Side-chain swaps in a minibinder against a Macrococcus PepSY domain

The surface covered by this binder was a stretch of beta strands and adjoining loops, rich in aspartate and glutamate, on a PepSY domain-containing protein from Macrococcus. The binder was a 79-residue miniprotein of four helices.

Target sequence: MMNKYIKQSSALVLGASLLLGACGNEDDKSVDYSEVKTDATQAIETAQKEVKGDLESISFDYDDKEKKWAYDVNLRDGNESHEVTVDAVSNKVLKKESEKENDKETTINYKDVTPVEDIIEVAKKEYNGDVKEWSLDEDDGVVKYDVELAKDGKSKEFEIDAKTKEIIK

Starting binder: SAWEEIKERLEEIFEMVEGGLTQREVFEKLIEVIREEWAKGKYREELIKFVKETAREYDLKILARQLRKELRKLIRESE

The two are predicted to dock like this:
């Protein structure tokens, strides 16, 4: 049986700004984020109506299974982790996954960070492409965005401090 | 050949979700192999691509999130 990966990329990709984005240099979808009708605040609220929990992370990309642009909202309730997938156009819940979690709970108050729209504009000044994906989480005490922008079949990924808007690299 | 052996090992672990393990338990098994092979340095690009695409193919949102976070840490530590 053929492996799920048909071809291996031979290119070496290094650097923090090229994290998972280098892996996504294939024909993946991108979008003008200003056209996305559901914002992150709405998606978080929708997820929190579906299940009890505090925001631990949120990401945005094209969901290949649902054939939709979607948010994946990670909510934490003690030892329970809930991943709620929200349609970025309709603001409807598409899927919920739940699992026990033993890791230390970390939470993000989205009202205390820079809205992702402003973060995308910071990244676009460096690489003027459409959004392929972004995520917001906490890592080692720093709340940060990862944003991948795509243009002309290529992409670039940025790490940006969610409070200062500084590109971390 | 060596990458194909690593890939097969990783795929067998991913499939354990279908065998009843939680995504967290599968993550812990995967990350042991990924860290070992990452330290060798030879297949880092293939590891990144495999993780991103395979978790998405199986629609494993919790696992995908956990693996992305760990890969970012590995890349940062290697800079």

At the outset, the binder's fourth helix lay across the target's strands, while the start of its second helix met the target segment from Glu97 to Asp103. All structures and outcomes here were computed by structure prediction, and no binding was measured. Each mutant was made from, and compared with, the best design so far, called the reference.

1. Y43H replaced a binder loop tyrosine that had no steady contact with the target. The prediction flagged it as probably neutral for affinity. The histidine found no partner either, and although the binder shifted on the target, the choice of ring seemed to matter little. The starting design remained the reference.

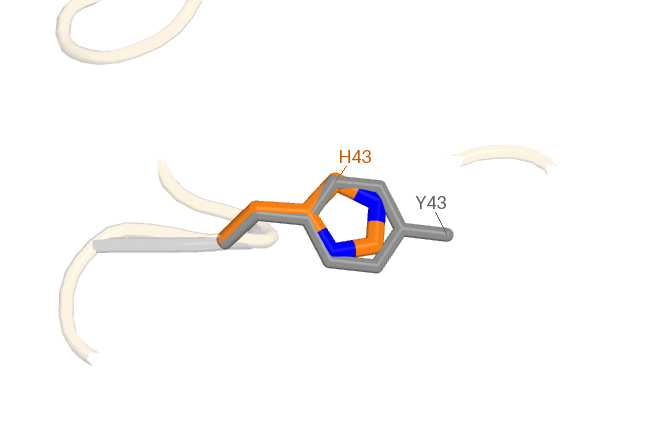
Y43H, with the old binder laid onto the new pose, the old side chain gray and the new one orange; target residues, blue in these close-ups, are too distant to appear. Each close-up shows one of several predicted models, with close polar atoms joined by dashes; the text follows the consensus of the predictions, so the two can differ.

2. I6V trimmed a carbon from a residue in the binder's first helix that did not engage the target. The computed verdict was an improved binder. Val6 made no lasting contact either, so the contacts did not explain the gain, though the pose moved and altered packing within the binder may have contributed. This mutant became the reference.

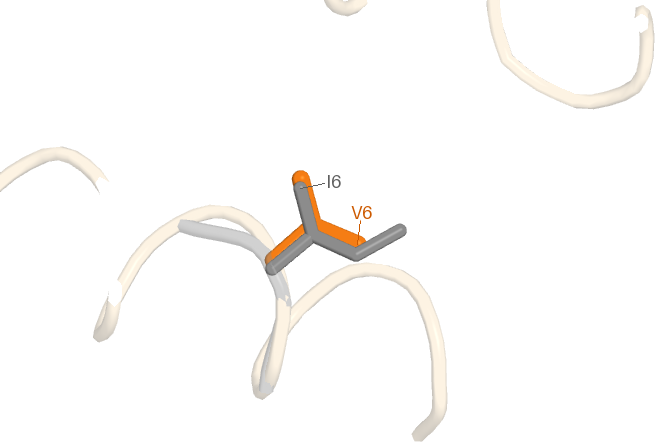
I6V, with the old binder laid onto the new pose and no target residue near enough to draw.

3. E45D shortened an acidic side chain in the binder's third helix that had no regular partner on the target. With this swap in place, predicted binding loosened. Asp45 likewise had no partner, and the binder settled differently. Aspartate suits helices less well than glutamate, but the contacts offered no clear cause for the loss. The swap was dropped.

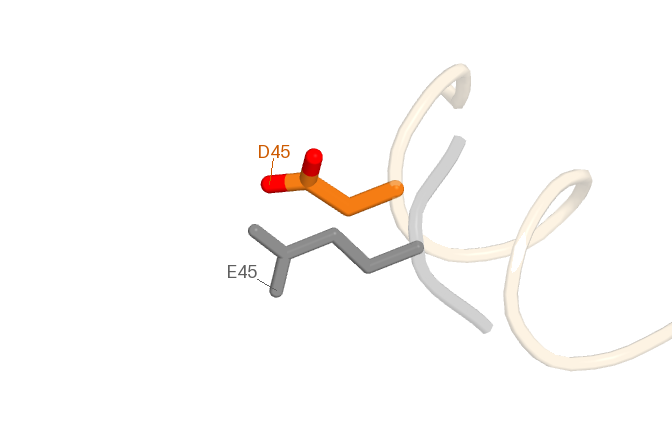
E45D, with no target residue within drawing range.

4. S78D put a negative charge near the end of the binder's fourth helix, where serine had made no persistent target contact. It was flagged for a large predicted loss of affinity. The mutant could not be placed on the target with confidence, leaving no contacts to interpret. An added acid might be unwelcome at a helix C-terminus, or on a binder approaching so acidic a surface, but both ideas were conjecture. Ser78 stayed.

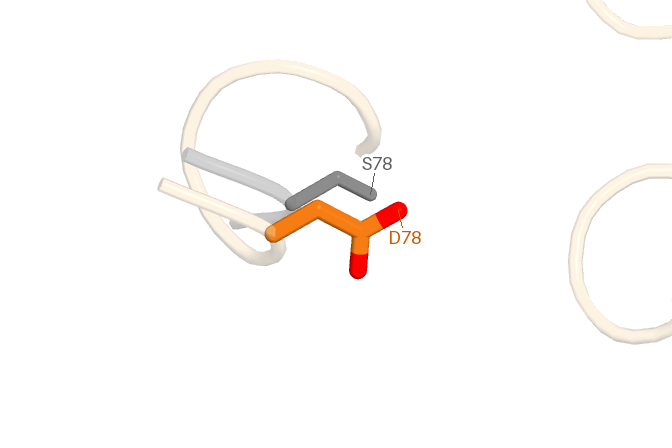
S78D, with the mutant laid onto the earlier design's pose and no target residue close enough to show.

5. Q66L exchanged a glutamine in the binder's fourth helix, which only grazed target Glu101, for leucine. The mutant was judged a better binder in the prediction. Leu66 had no steady target contact, but the pose adjusted and binder Arg65 now packed against target Glu83. The benefit was probably indirect, perhaps because leucine favors a helix. Q66L joined I6V in the reference.

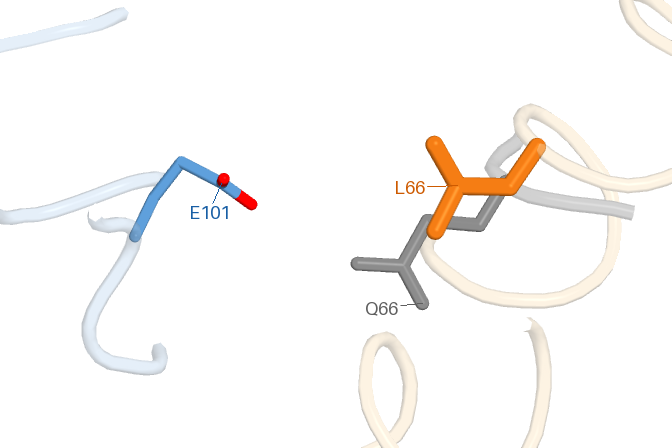
Q66L, shown with target Glu101.

6. E45D was made again, now in the I6V/Q66L background, where binder Glu45 still lacked a target partner. On its introduction, modelled binding held steady. Asp45 again made no stable contact and the pose again moved. Since the same swap had been unfavorable before, any cost seemed to depend on the surrounding sequence or pose. The reference kept Glu45.

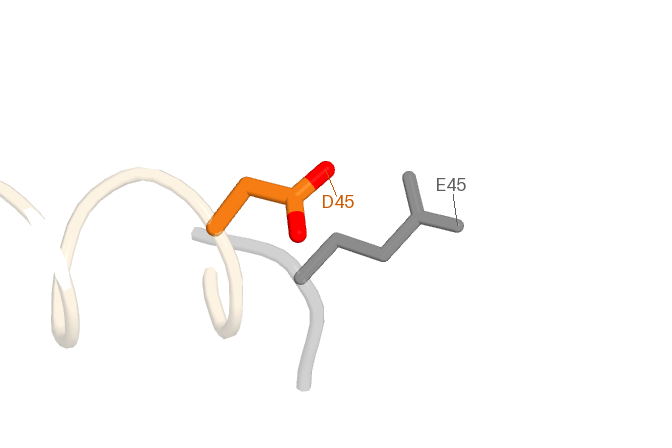
E45D, with no target residue near enough to include.

7. E15K reversed a charge in the binder's first helix, at a position with no sustained target contact. The prediction pointed to little or no change in affinity. The binder repositioned, but Lys15 formed no reliable interaction, suggesting that extra positive charge was not enough in itself, even against an acidic target. The swap was not kept.

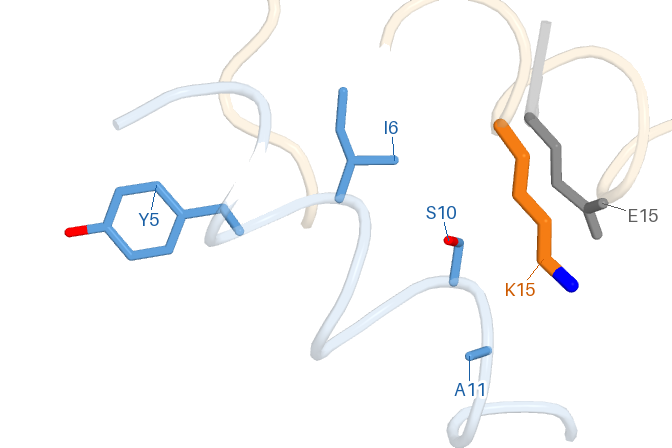
E15K, shown with target Tyr5, Ile6, Ser10 and Ala11.

8. T54K placed lysine in the binder's third helix, where threonine had no consistent contact with the target. The verdict was a gain in predicted binding. Lys54 did not engage the target directly, but the pose changed. Binder Ile62 now rested against target Ser98, binder Arg65 hydrogen-bonded to target Ser81, and binder Arg68 lay against target Ser135. In exchange, Arg65 lost its packing with target Glu83, and binder Lys69 its hydrogen bond to the backbone of target Glu138. Replacing a beta-branched residue with a better helix former may have helped reseat the binder. The reference became I6V/T54K/Q66L.

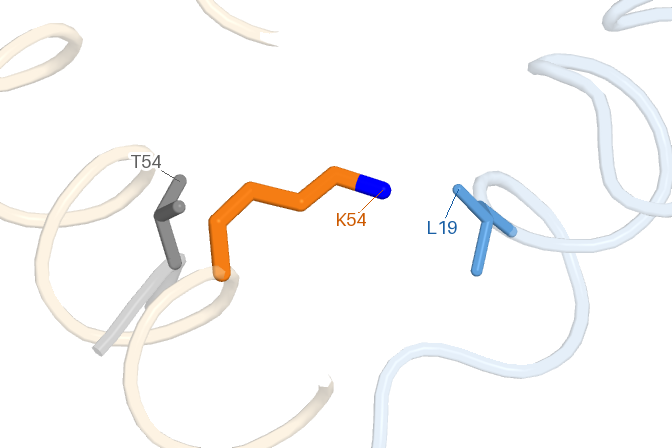
T54K, shown with target Leu19.

9. R72K altered an arginine in the binder's fourth helix that hydrogen-bonded to target Ser135, formed salt bridges with Asp137 and Asp146, and packed against the latter. With lysine there, expected binding stayed about the same. Lys72 gave up the hydrogen bond but preserved the salt bridges and packing, so positive charge appeared to be the main requirement. The reference retained Arg72.

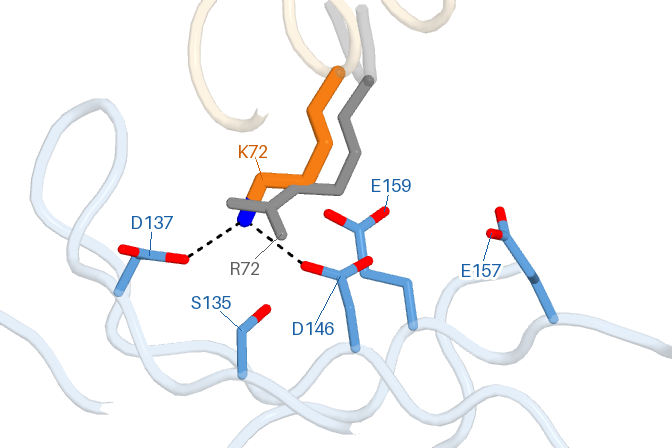
R72K, shown with target Ser135, Asp137, Asp146, Glu157 and Glu159.

10. K61R enlarged a lysine near the start of the binder's fourth helix. The lysine had formed salt bridges with target Asp63 and Asp72, nestled against Asp72, Glu83 and Glu97, and made a backbone hydrogen bond to Glu97. The prediction flagged a possible loss of affinity. Arg61 kept the salt bridges and backbone bond and added a hydrogen bond to target Thr85, but it lost the Asp72 packing and approached the positive charge of target Lys95. As the pose shifted, binder Ile62 and Arg65 packed against target Glu83, and the serine contacts that had come with T54K disappeared. The broader guanidinium group probably fitted less well and met some repulsion. Lys61 stayed.

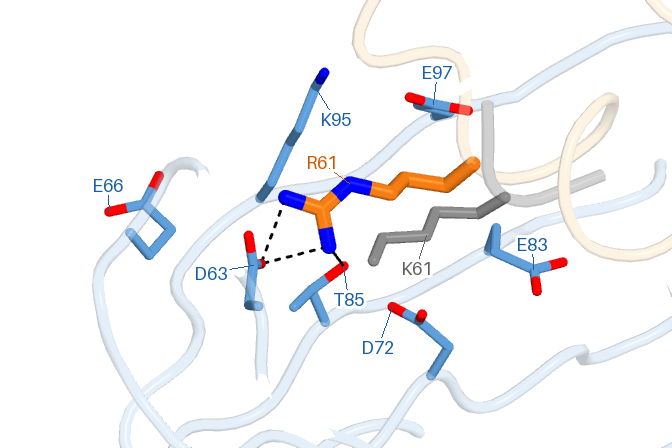
K61R, shown with target Asp63, Glu66, Asp72, Glu83, Thr85, Lys95 and Glu97.

11. Q23T changed a glutamine at the start of the binder's second helix that hydrogen-bonded to target Glu97 and made a backbone hydrogen bond to Glu99. The computed verdict was a severely impaired binder. No trustworthy pose emerged, so the cause could only be inferred. Threonine may have been too short to reach Glu97, and its branching may have disturbed the backbone contact. The reference was unchanged.

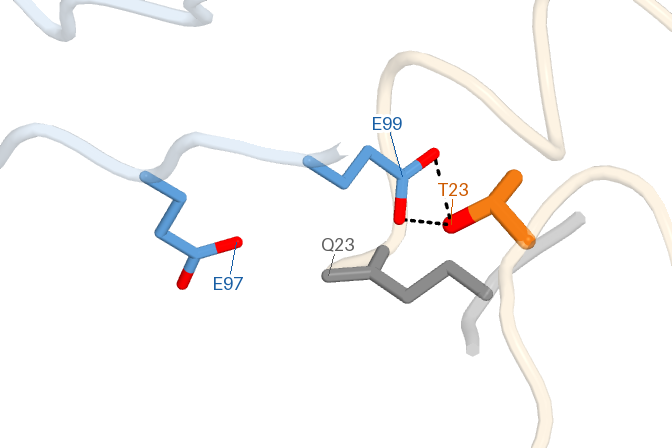
Q23T, shown with target Glu97 and Glu99.

12. I62R introduced a long, charged side chain in the binder's fourth helix, where isoleucine had lain against target Glu97, Ser98 and Glu99 and made a backbone hydrogen bond to Glu97. Once arginine was in, predicted binding weakened. Arg62 kept the backbone bond, formed salt bridges with target Glu99 and Glu101, hydrogen-bonded to Ser81 and packed against Glu83, Glu99 and Glu101. Binder Lys69 also regained its bond to target Glu138. However, the packing against Glu97 and Ser98 went, as did the hydrogen bonds from binder Arg65 and Arg72 to target Ser81 and Ser135, respectively. New charge pairs apparently could not replace the close fit of isoleucine, and the swap was discarded.

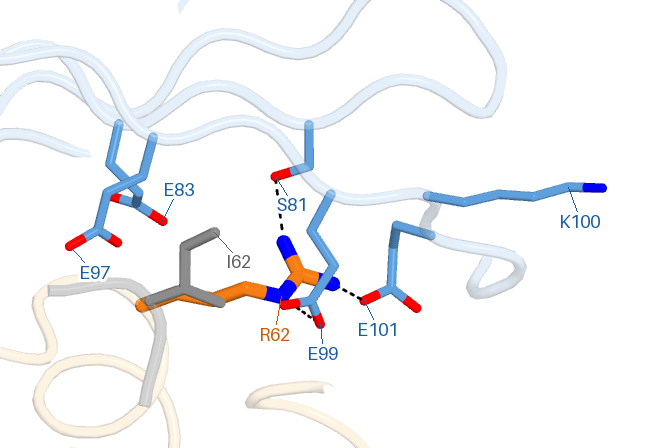
I62R, with the old binder laid onto the new pose, shown with target Ser81, Glu83, Glu97, Glu99, Lys100 and Glu101.

13. R65Q removed the charge from a residue in the binder's fourth helix that paired with target Glu83, hydrogen-bonded to Asn74 and Ser81, and leaned on Asn74. This swap was flagged for a steep fall in predicted affinity. Gln65 merely brushed target Ser57, Asn74 and Glu83, and the binder moved. Glutamine presumably lacked both the reach and the charge to hold that polar network together. Arg65 was retained.

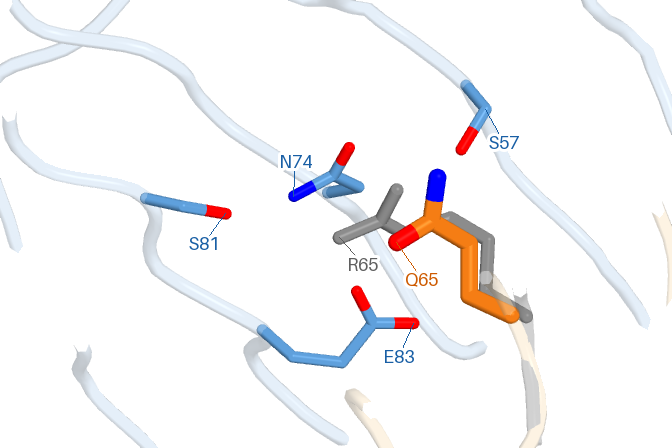
R65Q, shown with target Ser57, Asn74, Ser81 and Glu83.

14. I62F put an aromatic ring in place of the binder isoleucine that sat against target Glu97, Ser98 and Glu99. The prediction rated the mutant a much poorer binder. Phe62 kept the backbone bond to Glu97 but packed against target Ser81, Glu99 and Glu101. Farther along the helix, binder Lys69 came off target Asp137, binder Arg72 lost its hydrogen bond to target Ser135, and binder Arg76 lost its salt bridge to target Glu159. Like arginine, phenylalanine gave up the Glu97 and Ser98 packing, suggesting that size and shape mattered more here than hydrophobicity alone. Ile62 stayed.

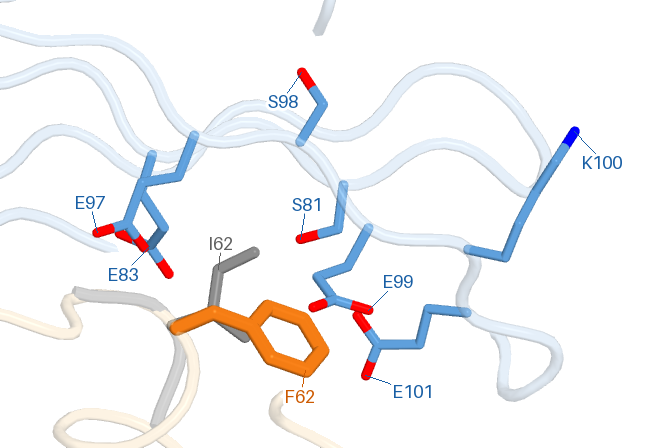
I62F, shown with target Ser81, Glu83 and the stretch from Glu97 to Glu101.

15. K52R changed a lysine in the binder's third helix that made only glancing contact with target Glu133 and Glu148. With arginine introduced, predicted binding was essentially unchanged. Arg52 formed a salt bridge with target Glu157, while binder Arg65 lost its hydrogen bond to target Ser81, and the effects may have cancelled. The swap was not carried forward.

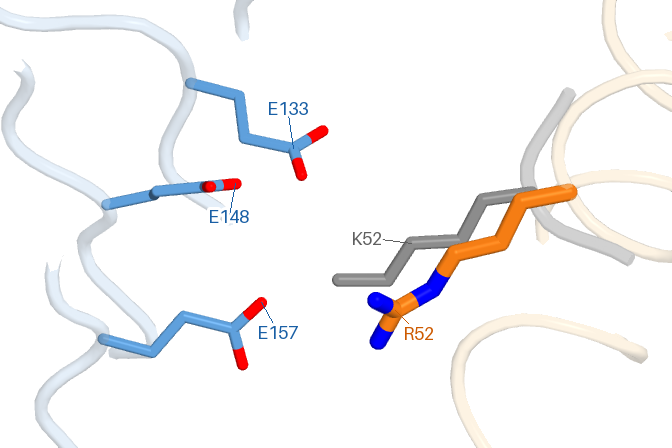
K52R, shown with target Glu133, Glu148 and Glu157.

The best design overall was I6V/T54K/Q66L, from mutant 8. It was predicted to bind far better than the starting design, and its interface was modelled with confidence.

Final binder: SAWEEVKERLEEIFEMVEGGLTQREVFEKLIEVIREEWAKGKYREELIKFVKEKAREYDLKILARLLRKELRKLIRESE

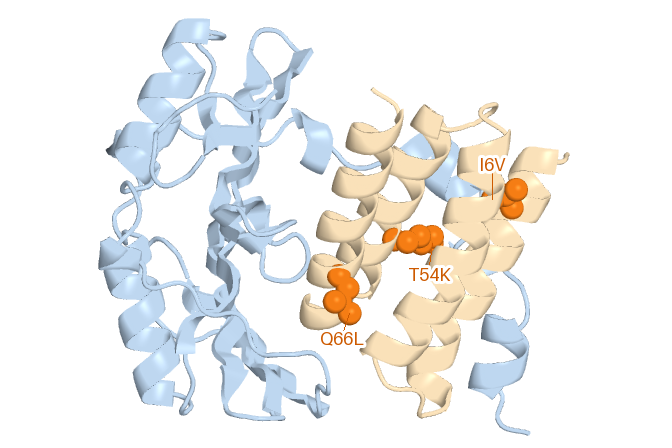
The whole final complex, with the target pale blue, the binder pale orange and the side chains of I6V/T54K/Q66L as orange spheres.

For this target, the predictions favored a helix presenting basic side chains to the acidic strands, with close attention to fit. Binder position 61 preferred lysine to arginine for pairing with target Asp63 and Asp72. Position 62 preferred a compact isoleucine against target Glu97 to Glu99, and position 65 an arginine reaching target Asn74, Ser81 and Glu83. Position 72 accepted either arginine or lysine beside target Asp137 and Asp146. On the second helix, position 23 favored glutamine, hydrogen-bonded to target Glu97. Binder Arg24, Arg56, Asp59, Arg68 and Arg76 supplied further modelled salt bridges, though none was tested by a swap.

The predictions argued against extra bulk at binder positions 61 and 62, shorter side chains at 23 and 65, and aspartate at 78, and a new salt bridge was no guarantee of a gain. They favored preserving the central contacts while carrying Val6, Lys54 and Leu66, residues that made no steady target contact themselves but probably influenced how the binder sat on this surface.